# Nanobody substitutions against holo-[acyl-carrier-protein] synthase

Holo-[acyl-carrier-protein] synthase is the enzyme that attaches a phosphopantetheine arm to acyl carrier protein. The site considered here is largely helical, with contributions from strands and loops, and mixes hydrophobic side chains with charged ones.

Target sequence: MSIIGIGCDIIDLNRLNNVFKKFGKKFLKKILSKNELNEFLKTKNKINFIGKRFVIKEAASKSIGTGFQNGINFKSFELSHDKYGKPNIIFLKKAKKIFNKLKIKYVHVSITDEKKYIFAVIIIER

Starting nanobody (VHH) sequence: QVQLVESGGGMVQPGGSLRLSCAASGFTLSNYDMSWVRRAPGKGPEWVSTIDRLIGTTSYADSVKGRFTISRDNAKNTLYLQMNSLKPEDTALYYCTASRHFGDLRDIGFYDYWGQGTQVTVSS

Modelled complex:
């Protein structure tokens, strides 16, 4: 077993909120999956919800070495939580093909936030 | 390899206009936050304008709002800055920059790629 990729990212929530206020649904549809859009409707802290998904998907794309290229975009990933609230990142479509090609066995996700910033790290192992 | 090449600088009278261009190679421009940063004589670098990678949201420093317009042509992989109503204080070396970080626009330390710059001189 070995680490085959690491990705991290950090964002400024104030800047993100400015984009959300200006563009609303167009912005959401760019970032969030259908399942995440449904979950967003139930969430109280809207910008924090968007920010966590933004930063983790950026980190995920870096962990597999692609970034947002070759058909990989924000909708290639979905953030979910297990029954204990532990975050998991789901690889979809083209990102799932890369996941399988790399023979990833373990994905480690950590997200931390402070009022202005959200930071995420993803480590992938074979 | 990544390259940003600016052009369109020159000498112009106050009230005049210039259009700067920045040709990007080695990456797809629309996947990055693209910015213009300027350095006036004897001063540190100052953020001017950004067009973001998400939905093309434009932002401007207060000193240039209403006078400058940032835009991009994705087919040509080129960034533009239309500068109207130019003032002597706009005299600077103008850099094209790119970043993958979605941070504070004024924190230029996060900017990943920089061009060589193109000189703009506004004098009577």
């Amino acid at each position: 077993m070995s680490i085959i990729g690491i990705g991290c990212d950090i964002i400024d929530l104030n800047r993100l909120n400015n984009v959300f206020k200006k563009f609303g649904k167009k912005f959401l549809k760019k970032i969030l999956s259908k399942n995440e859009l449904n979950e967003f409707l139930k969430t109280k802290n809207k910008i924090n919800f968007i920010g966590k998904r933004f930063v983790i998907k950026e980190a995920a794309s870096k962990s597999i070495g692609t970034g947002f290229q070759n058909g990989i975009n924000f909708k290639s990933f979905e953030l979910s939580h297990d029954k204990y609230g532990k975050p998991n990142i789901i690889f979809l479509k083209k990102a799932k093909k890369i996941f399988n090609k790399l023979k990833i066995k373990y994905v480690h996700v950590s997200i931390t936030d402070e009022k202005k910033y959200i930071f995420a790290v993803i480590i992938i192992e074979r | 390899q990544v390259q940003l090449v600016e052009s369109g600088g020159g000498m112009v009278q106050p009230g005049g206009s210039l259009r700067l261009s920045c040709a990007a190679s080695g990456f797809t421009l629309s996947n990055y936050d693209m910015s213009w940063v300027r350095r006036a004589p004897g001063k540190g670098p100052e953020w001017v304008s950004t067009i973001d990678r998400l939905i093309g949201t434009t932002s401007y420093a207060d000193s240039v709002k209403g006078r400058f317009t940032i835009s991009r042509d994705n087919a040509k992989n080129t960034l533009y800055l239309q500068m109207n109503s130019l003032k002597p204080e706009d005299t600077a070396l103008y850099y094209c920059t790119a970043s993958r970080h979605f941070g504070d626009l004024r924190d230029i330390g996060f900017y990943d790629y920089w061009g060589q710059g193109t000189q703009v001189t506004v004098s009577s």

Every structure and outcome here is computed, and none comes from measurement. Residues are numbered sequentially along each chain, without an antibody numbering scheme.

## D52G

What happens when the binder's Asp52, in CDR2, loses its side chain?

Prediction: D52G is a poorer predicted binder than the start. Asp52 only grazes the target's Arg15 and Val19, and the variant cannot be placed reliably. Such light contacts explain little, though glycine may loosen the loop. Asp52 stays.

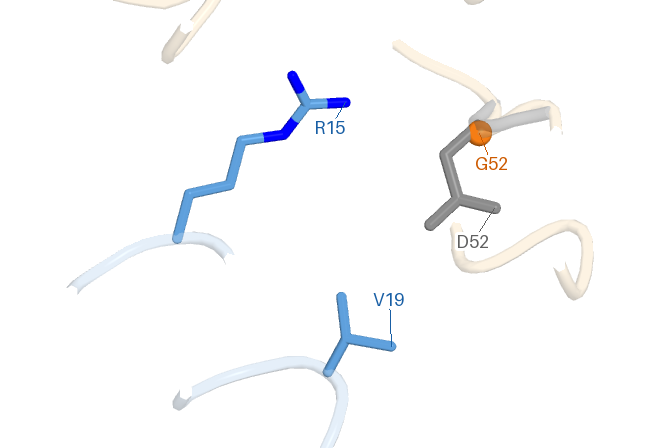
D52G laid onto the earlier design's pose, with the old residue in gray, the new one in orange and target Arg15 and Val19 in blue. The close-ups each come from a single predicted structure, whose polar contacts are dashed; the text goes by what most predictions agree on, which may be fewer bonds.

## D33Q

How does neutral glutamine compare with aspartate at the binder's CDR1 position 33?

Prediction: D33Q reduces predicted binding. Asp33 forms a salt bridge with the target's Arg15, whereas the variant has no dependable pose. Loss of the charge pair is a plausible cause, and the start remains the best design so far.

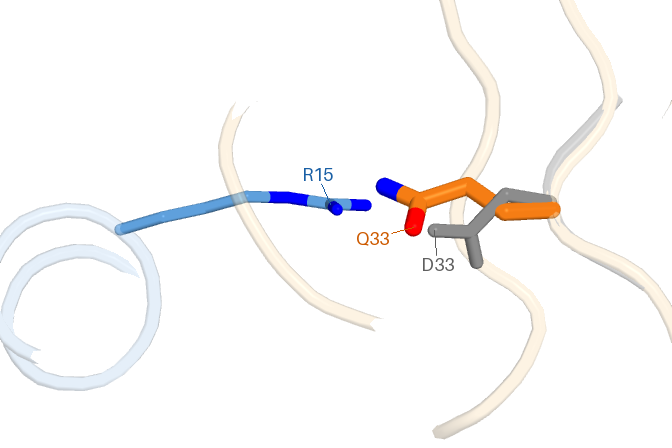
D33Q laid onto the earlier design's pose, with target Arg15.

## I55F

What does an aromatic ring do in place of the binder's Ile55, in CDR2?

Prediction: With I55F, the modelled interaction gets much stronger. Isoleucine rests against the target's Phe23, while phenylalanine also reaches Val19, Lys26, Phe27 and Lys30. The ring probably covers more of this helical surface, where even lysines offer hydrocarbon stems.

Elsewhere, binder Arg100 gains a hydrogen bond to target Ser61, binder Phe102 meets target Val19, and binder Thr57 leaves target Phe23. I55F is carried forward.

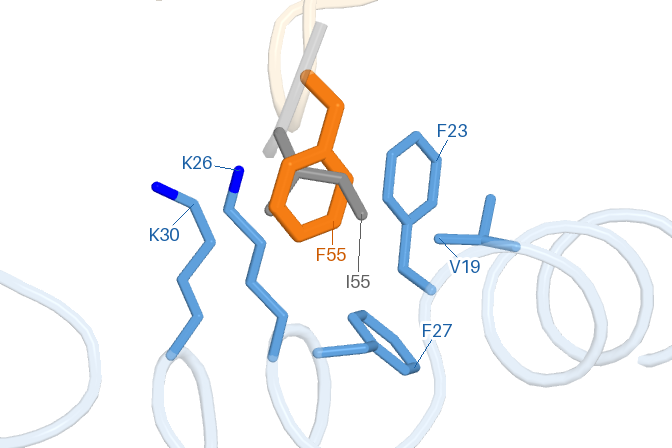
I55F with target Val19, Phe23, Lys26, Phe27 and Lys30.

## H101I

In CDR3, what follows when the binder's polar His101 becomes isoleucine?

Prediction: H101I improves predicted binding. A hydrogen bond to the target's Asp9 gives way to packing against its Ile10, while binder Phe102 loses contact with target Ile11. A nonpolar side chain may be easier to bury beside this strand. H101I joins I55F in the best design so far.

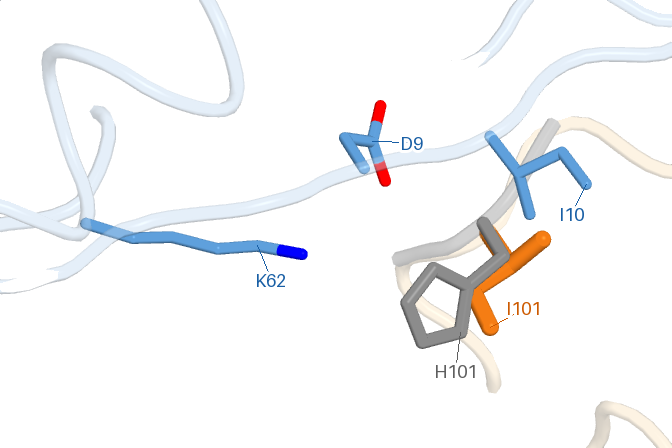
H101I with target Asp9, Ile10 and Lys62.

## F55I

With Ile101 in place, what if binder position 55 returns to isoleucine?

Prediction: F55I is strongly disfavored by the calculation. The ring spanning the target's Val19, Phe23, Lys26, Phe27 and Lys30 is gone, and no reliable pose emerges. This supports the idea that Phe55 is an anchor, and it is retained.

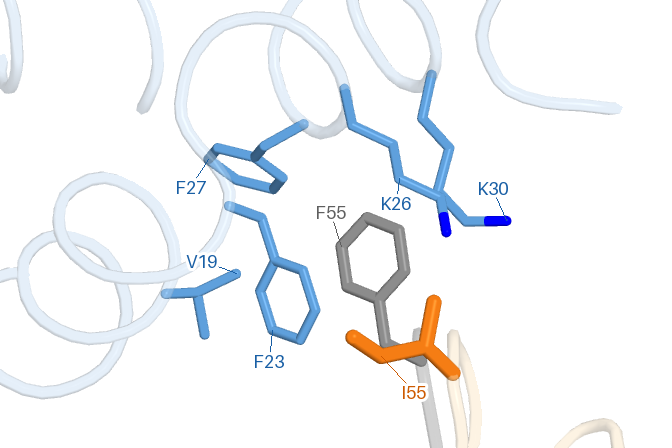
F55I laid onto the earlier design's pose, with target Val19, Phe23, Lys26, Phe27 and Lys30.

## L54W

How does the neighbouring CDR2 residue, Leu54, respond to becoming tryptophan?

Prediction: L54W greatly reduces predicted binding. Leucine lies against the target's Lys30, Phe54 and Phe74, and tryptophan adds Phe27 and Ile31. However, binder Ile101 loses target Ile10, and binder Asp104 loses a salt bridge to target Lys116. The bulky ring may gain its contacts by pushing CDR3 out of position. Leu54 stays.

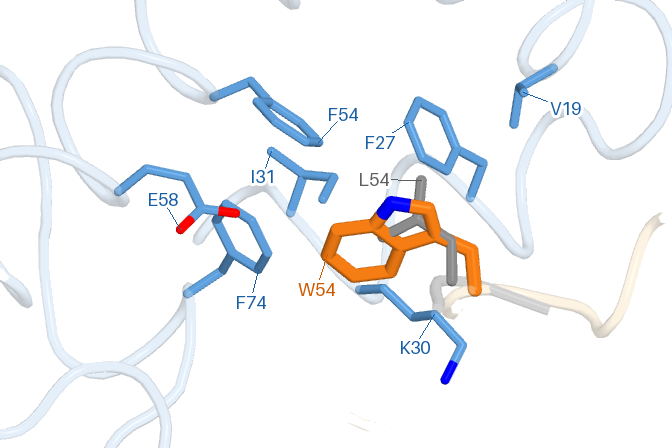
L54W with target residues including Phe27, Lys30, Ile31, Phe54 and Phe74.

## R100Y

What comes of exchanging the binder's Arg100, in CDR3, for tyrosine?

Prediction: R100Y is predicted to diminish binding. Arginine forms a salt bridge with the target's Glu58. Tyrosine instead lies against target Asp9, Glu58 and Lys62 and hydrogen-bonds to the Glu58 backbone.

Binder Arg53 now sits near the similarly charged target Arg15, binder Phe102 trades target Val19 for Ile11, and binder Asp104 loses target Lys116. The cost may lie in this wider rearrangement. Arg100 is kept.

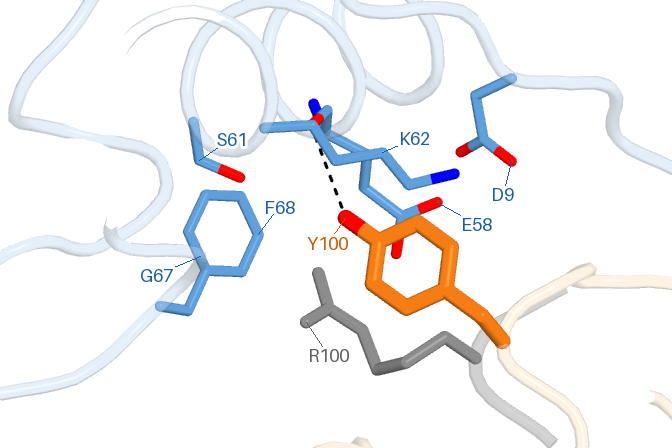
R100Y with target residues including Asp9, Glu58, Lys62 and Phe68.

## D112Q

Does it matter if the binder's Asp112, late in CDR3, becomes glutamine?

Prediction: D112Q is favored by the calculation. Neither residue touches the target consistently, so direct contacts do not explain the result. Binder Leu54 gains target Val19 and binder Phe110 gains target Tyr117, while binder Ile101 eases away from target Ile10. An indirect effect on loop shape or charge is possible. D112Q is carried forward with I55F and H101I.

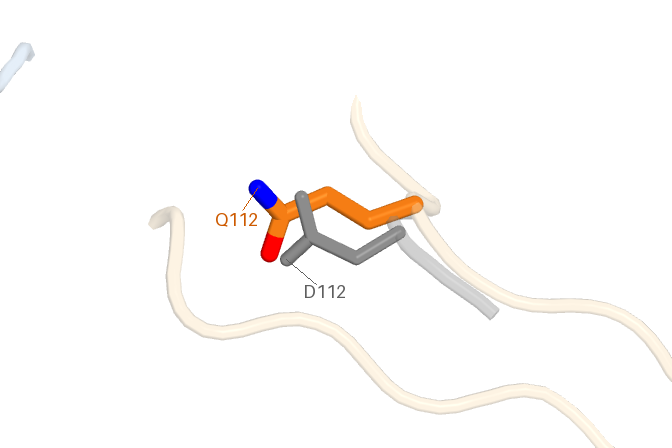
D112Q, with no target residue close enough to be drawn.

## F102I

How does isoleucine fare in place of the binder's Phe102, in CDR3?

Prediction: F102I is a much poorer predicted binder. Phenylalanine contacts the target's Ile11, Arg15, Leu16, Val19 and Phe54. Isoleucine preserves the backbone hydrogen bond with target Asp12 but no longer reaches Leu16 or Val19, suggesting that it underfills this hydrophobic patch. Phe102 remains.

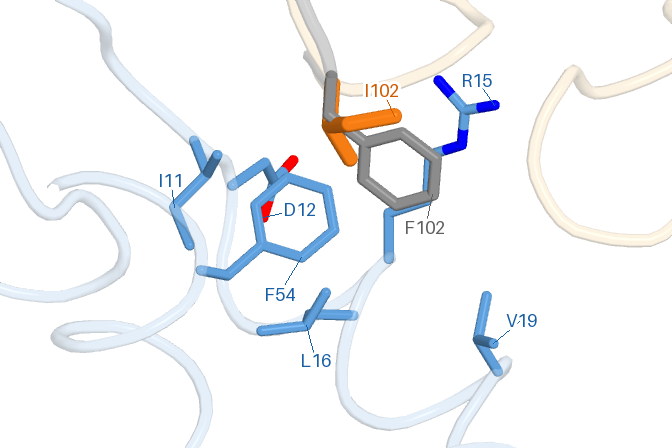
F102I with target Ile11, Asp12, Arg15, Leu16, Val19 and Phe54.

## R100H

What about histidine at the binder's CDR3 position 100?

Prediction: R100H leaves predicted binding essentially unchanged. Arginine's salt bridge with target Glu58 and contact with target Phe68 are replaced by a hydrogen bond to target Lys62. Binder Asn31 gains a hydrogen bond to the Phe68 backbone, and binder Leu54 shifts from target Val19 to Phe27.

As with tyrosine, binder Phe102 and Asp104 lose target Val19 and Lys116, respectively. The losses shared by the two variants therefore seem insufficient to explain the tyrosine result. The best design so far keeps Arg100.

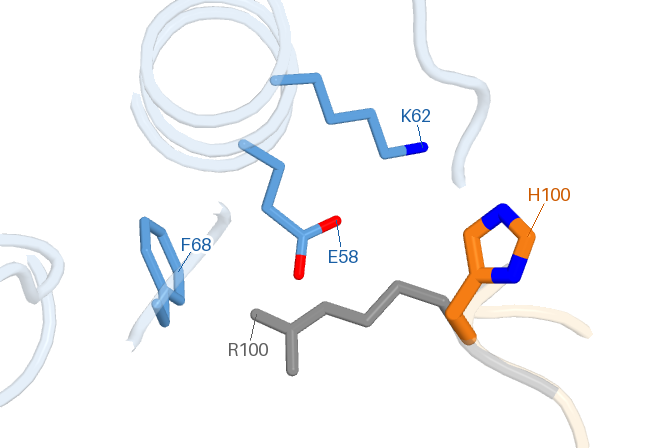
R100H with target Glu58, Lys62 and Phe68.

## D33Q in a new background

Now that the binder carries three substitutions, what does glutamine do at CDR1 position 33?

Prediction: The modelled interaction again gets weaker with D33Q. This time glutamine is seen hydrogen-bonding to the target's Arg15, where aspartate makes a salt bridge. A neutral partner apparently offers less than a charged one, so Asp33 stays.

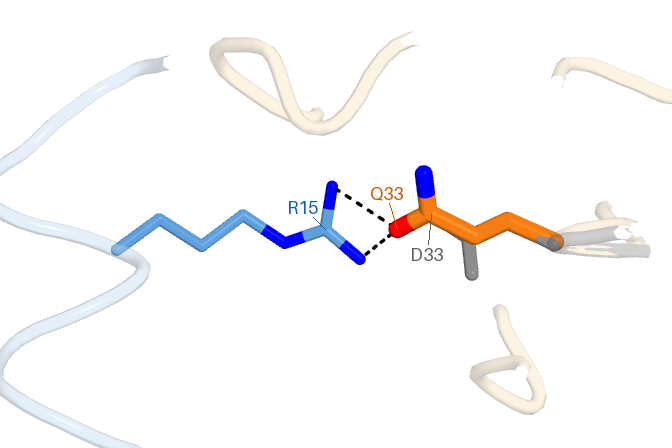
D33Q with target Arg15.

## I101H

What if the binder's CDR3 position 101 goes back to histidine?

Prediction: I101H sharply reduces predicted binding. Isoleucine now only brushes the target's Ile10 and Arg15, and histidine is similarly tenuous against Asp9, Arg15 and Lys62. Binder Asn31 and Arg100 gain hydrogen bonds to the target's Phe68 backbone and Ser61, respectively, while binder Phe110 loses target Tyr117.

These contacts do not account for so large an effect, but both directions of the exchange favor Ile101, which is retained.

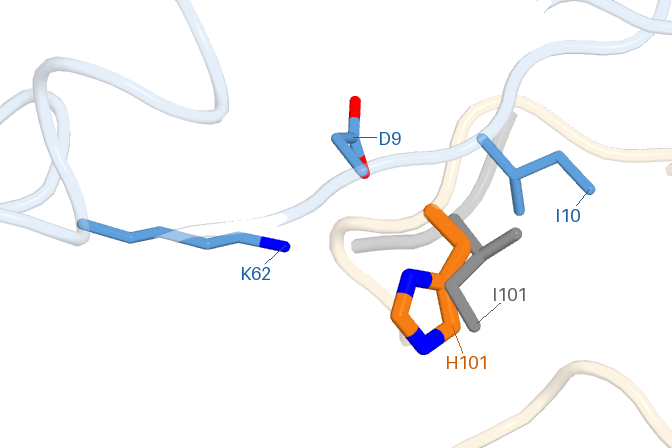
I101H with target Asp9, Ile10 and Lys62.

## L105D

What does a negative charge do in place of the binder's Leu105, in CDR3?

Prediction: The calculation strongly disfavors L105D. Leucine rests against the target's Arg15, and aspartate makes a salt bridge with it instead, while binder Leu54 loses target Val19. Arg15 already pairs with binder Asp33, so a second carboxylate may not repay the lost packing and the cost of shedding water. Leu105 stays.

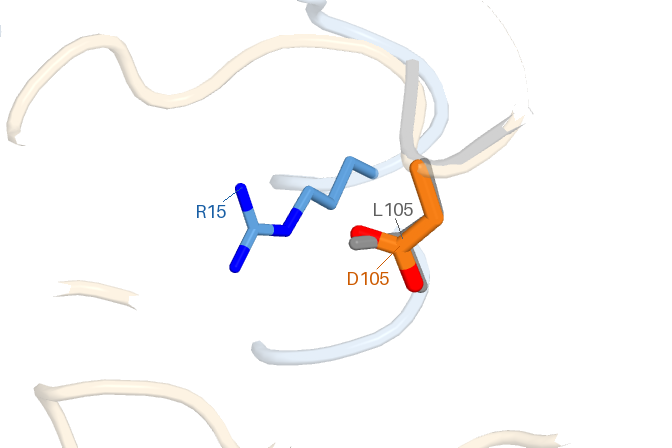
L105D with target Arg15.

## F110H

How does a smaller, more polar ring compare with the binder's Phe110, in CDR3?

Prediction: Predicted binding is about the same with F110H. Phenylalanine sits against the target's Tyr117, whereas histidine makes no lasting contact, so this packing appears to contribute little. The substitution is not carried forward.

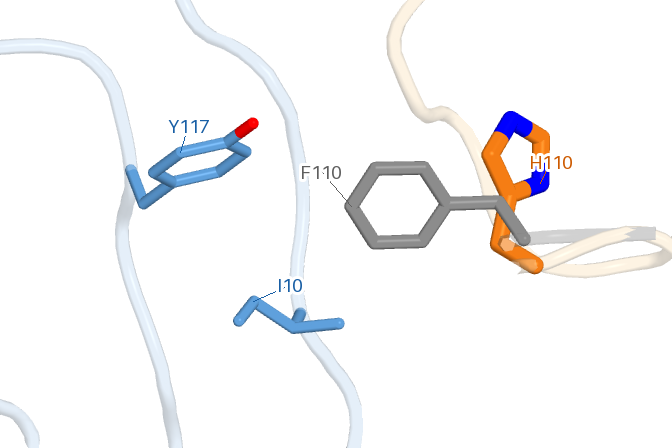
F110H with target Ile10 and Tyr117.

## D52I

What happens with a branched hydrophobic side chain at the binder's CDR2 position 52?

Prediction: D52I makes the modelled interaction much weaker. Both residues only skim the target's Arg15, although binder Leu54 loses target Val19. The contacts leave the size of the effect unexplained. Since glycine is also disfavored, aspartate may support the loop's shape or complement the nearby positive charge. Asp52 is kept.

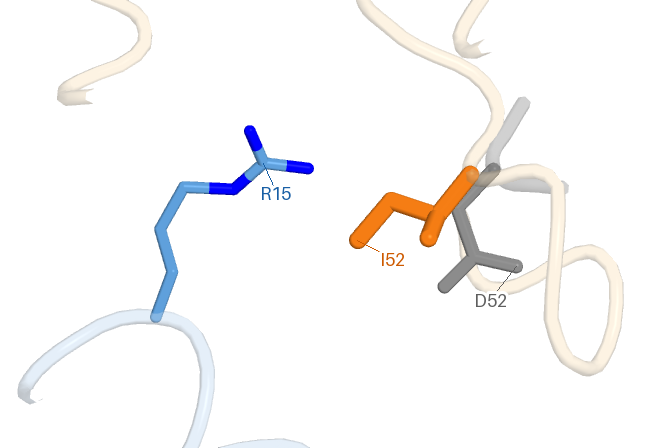
D52I with target Arg15.

## What this target wants from a binder

The best design overall combines I55F, H101I and D112Q. It is a far better predicted binder than the start, and its interface is modelled with confidence.

Final sequence: QVQLVESGGGMVQPGGSLRLSCAASGFTLSNYDMSWVRRAPGKGPEWVSTIDRLFGTTSYADSVKGRFTISRDNAKNTLYLQMNSLKPEDTALYYCTASRIFGDLRDIGFYQYWGQGTQVTVSS

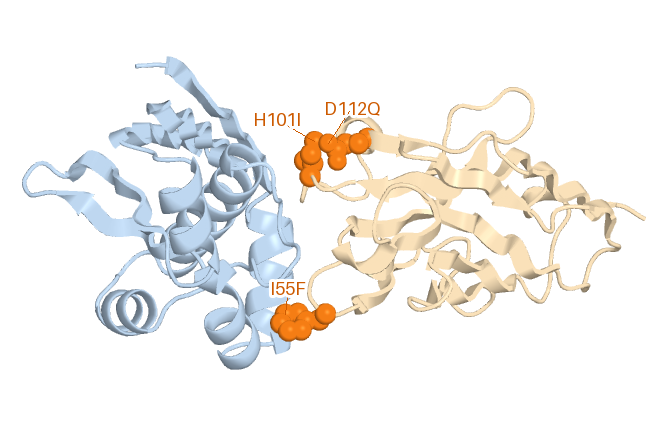
The whole final complex, with the target in pale blue, the binder in pale orange and the side chains that differ from the start as orange spheres.

The predictions favor two aromatic anchors on the binder: Phe55 against the target's helical surface around Phe23 and Phe27, and Phe102 against its Ile11, Leu16, Val19 and Phe54. They also favor surrounding the target's Arg15 with a negative charge from binder Asp33, a backbone hydrogen bond from Gly103 and nonpolar packing from Leu105.

Elsewhere on the binder, the preferred residues are aspartate at 52, a moderately sized leucine at 54, isoleucine at 101 and glutamine at 112. Binder Arg53 and Arg100 pair with target Glu58, although histidine is tolerated at 100, as it is at 110.

The predictions argue against shrinking either anchor to isoleucine, removing the charge at binder position 33 or 52, and placing tryptophan at 54, tyrosine at 100, histidine at 101 or aspartate at 105.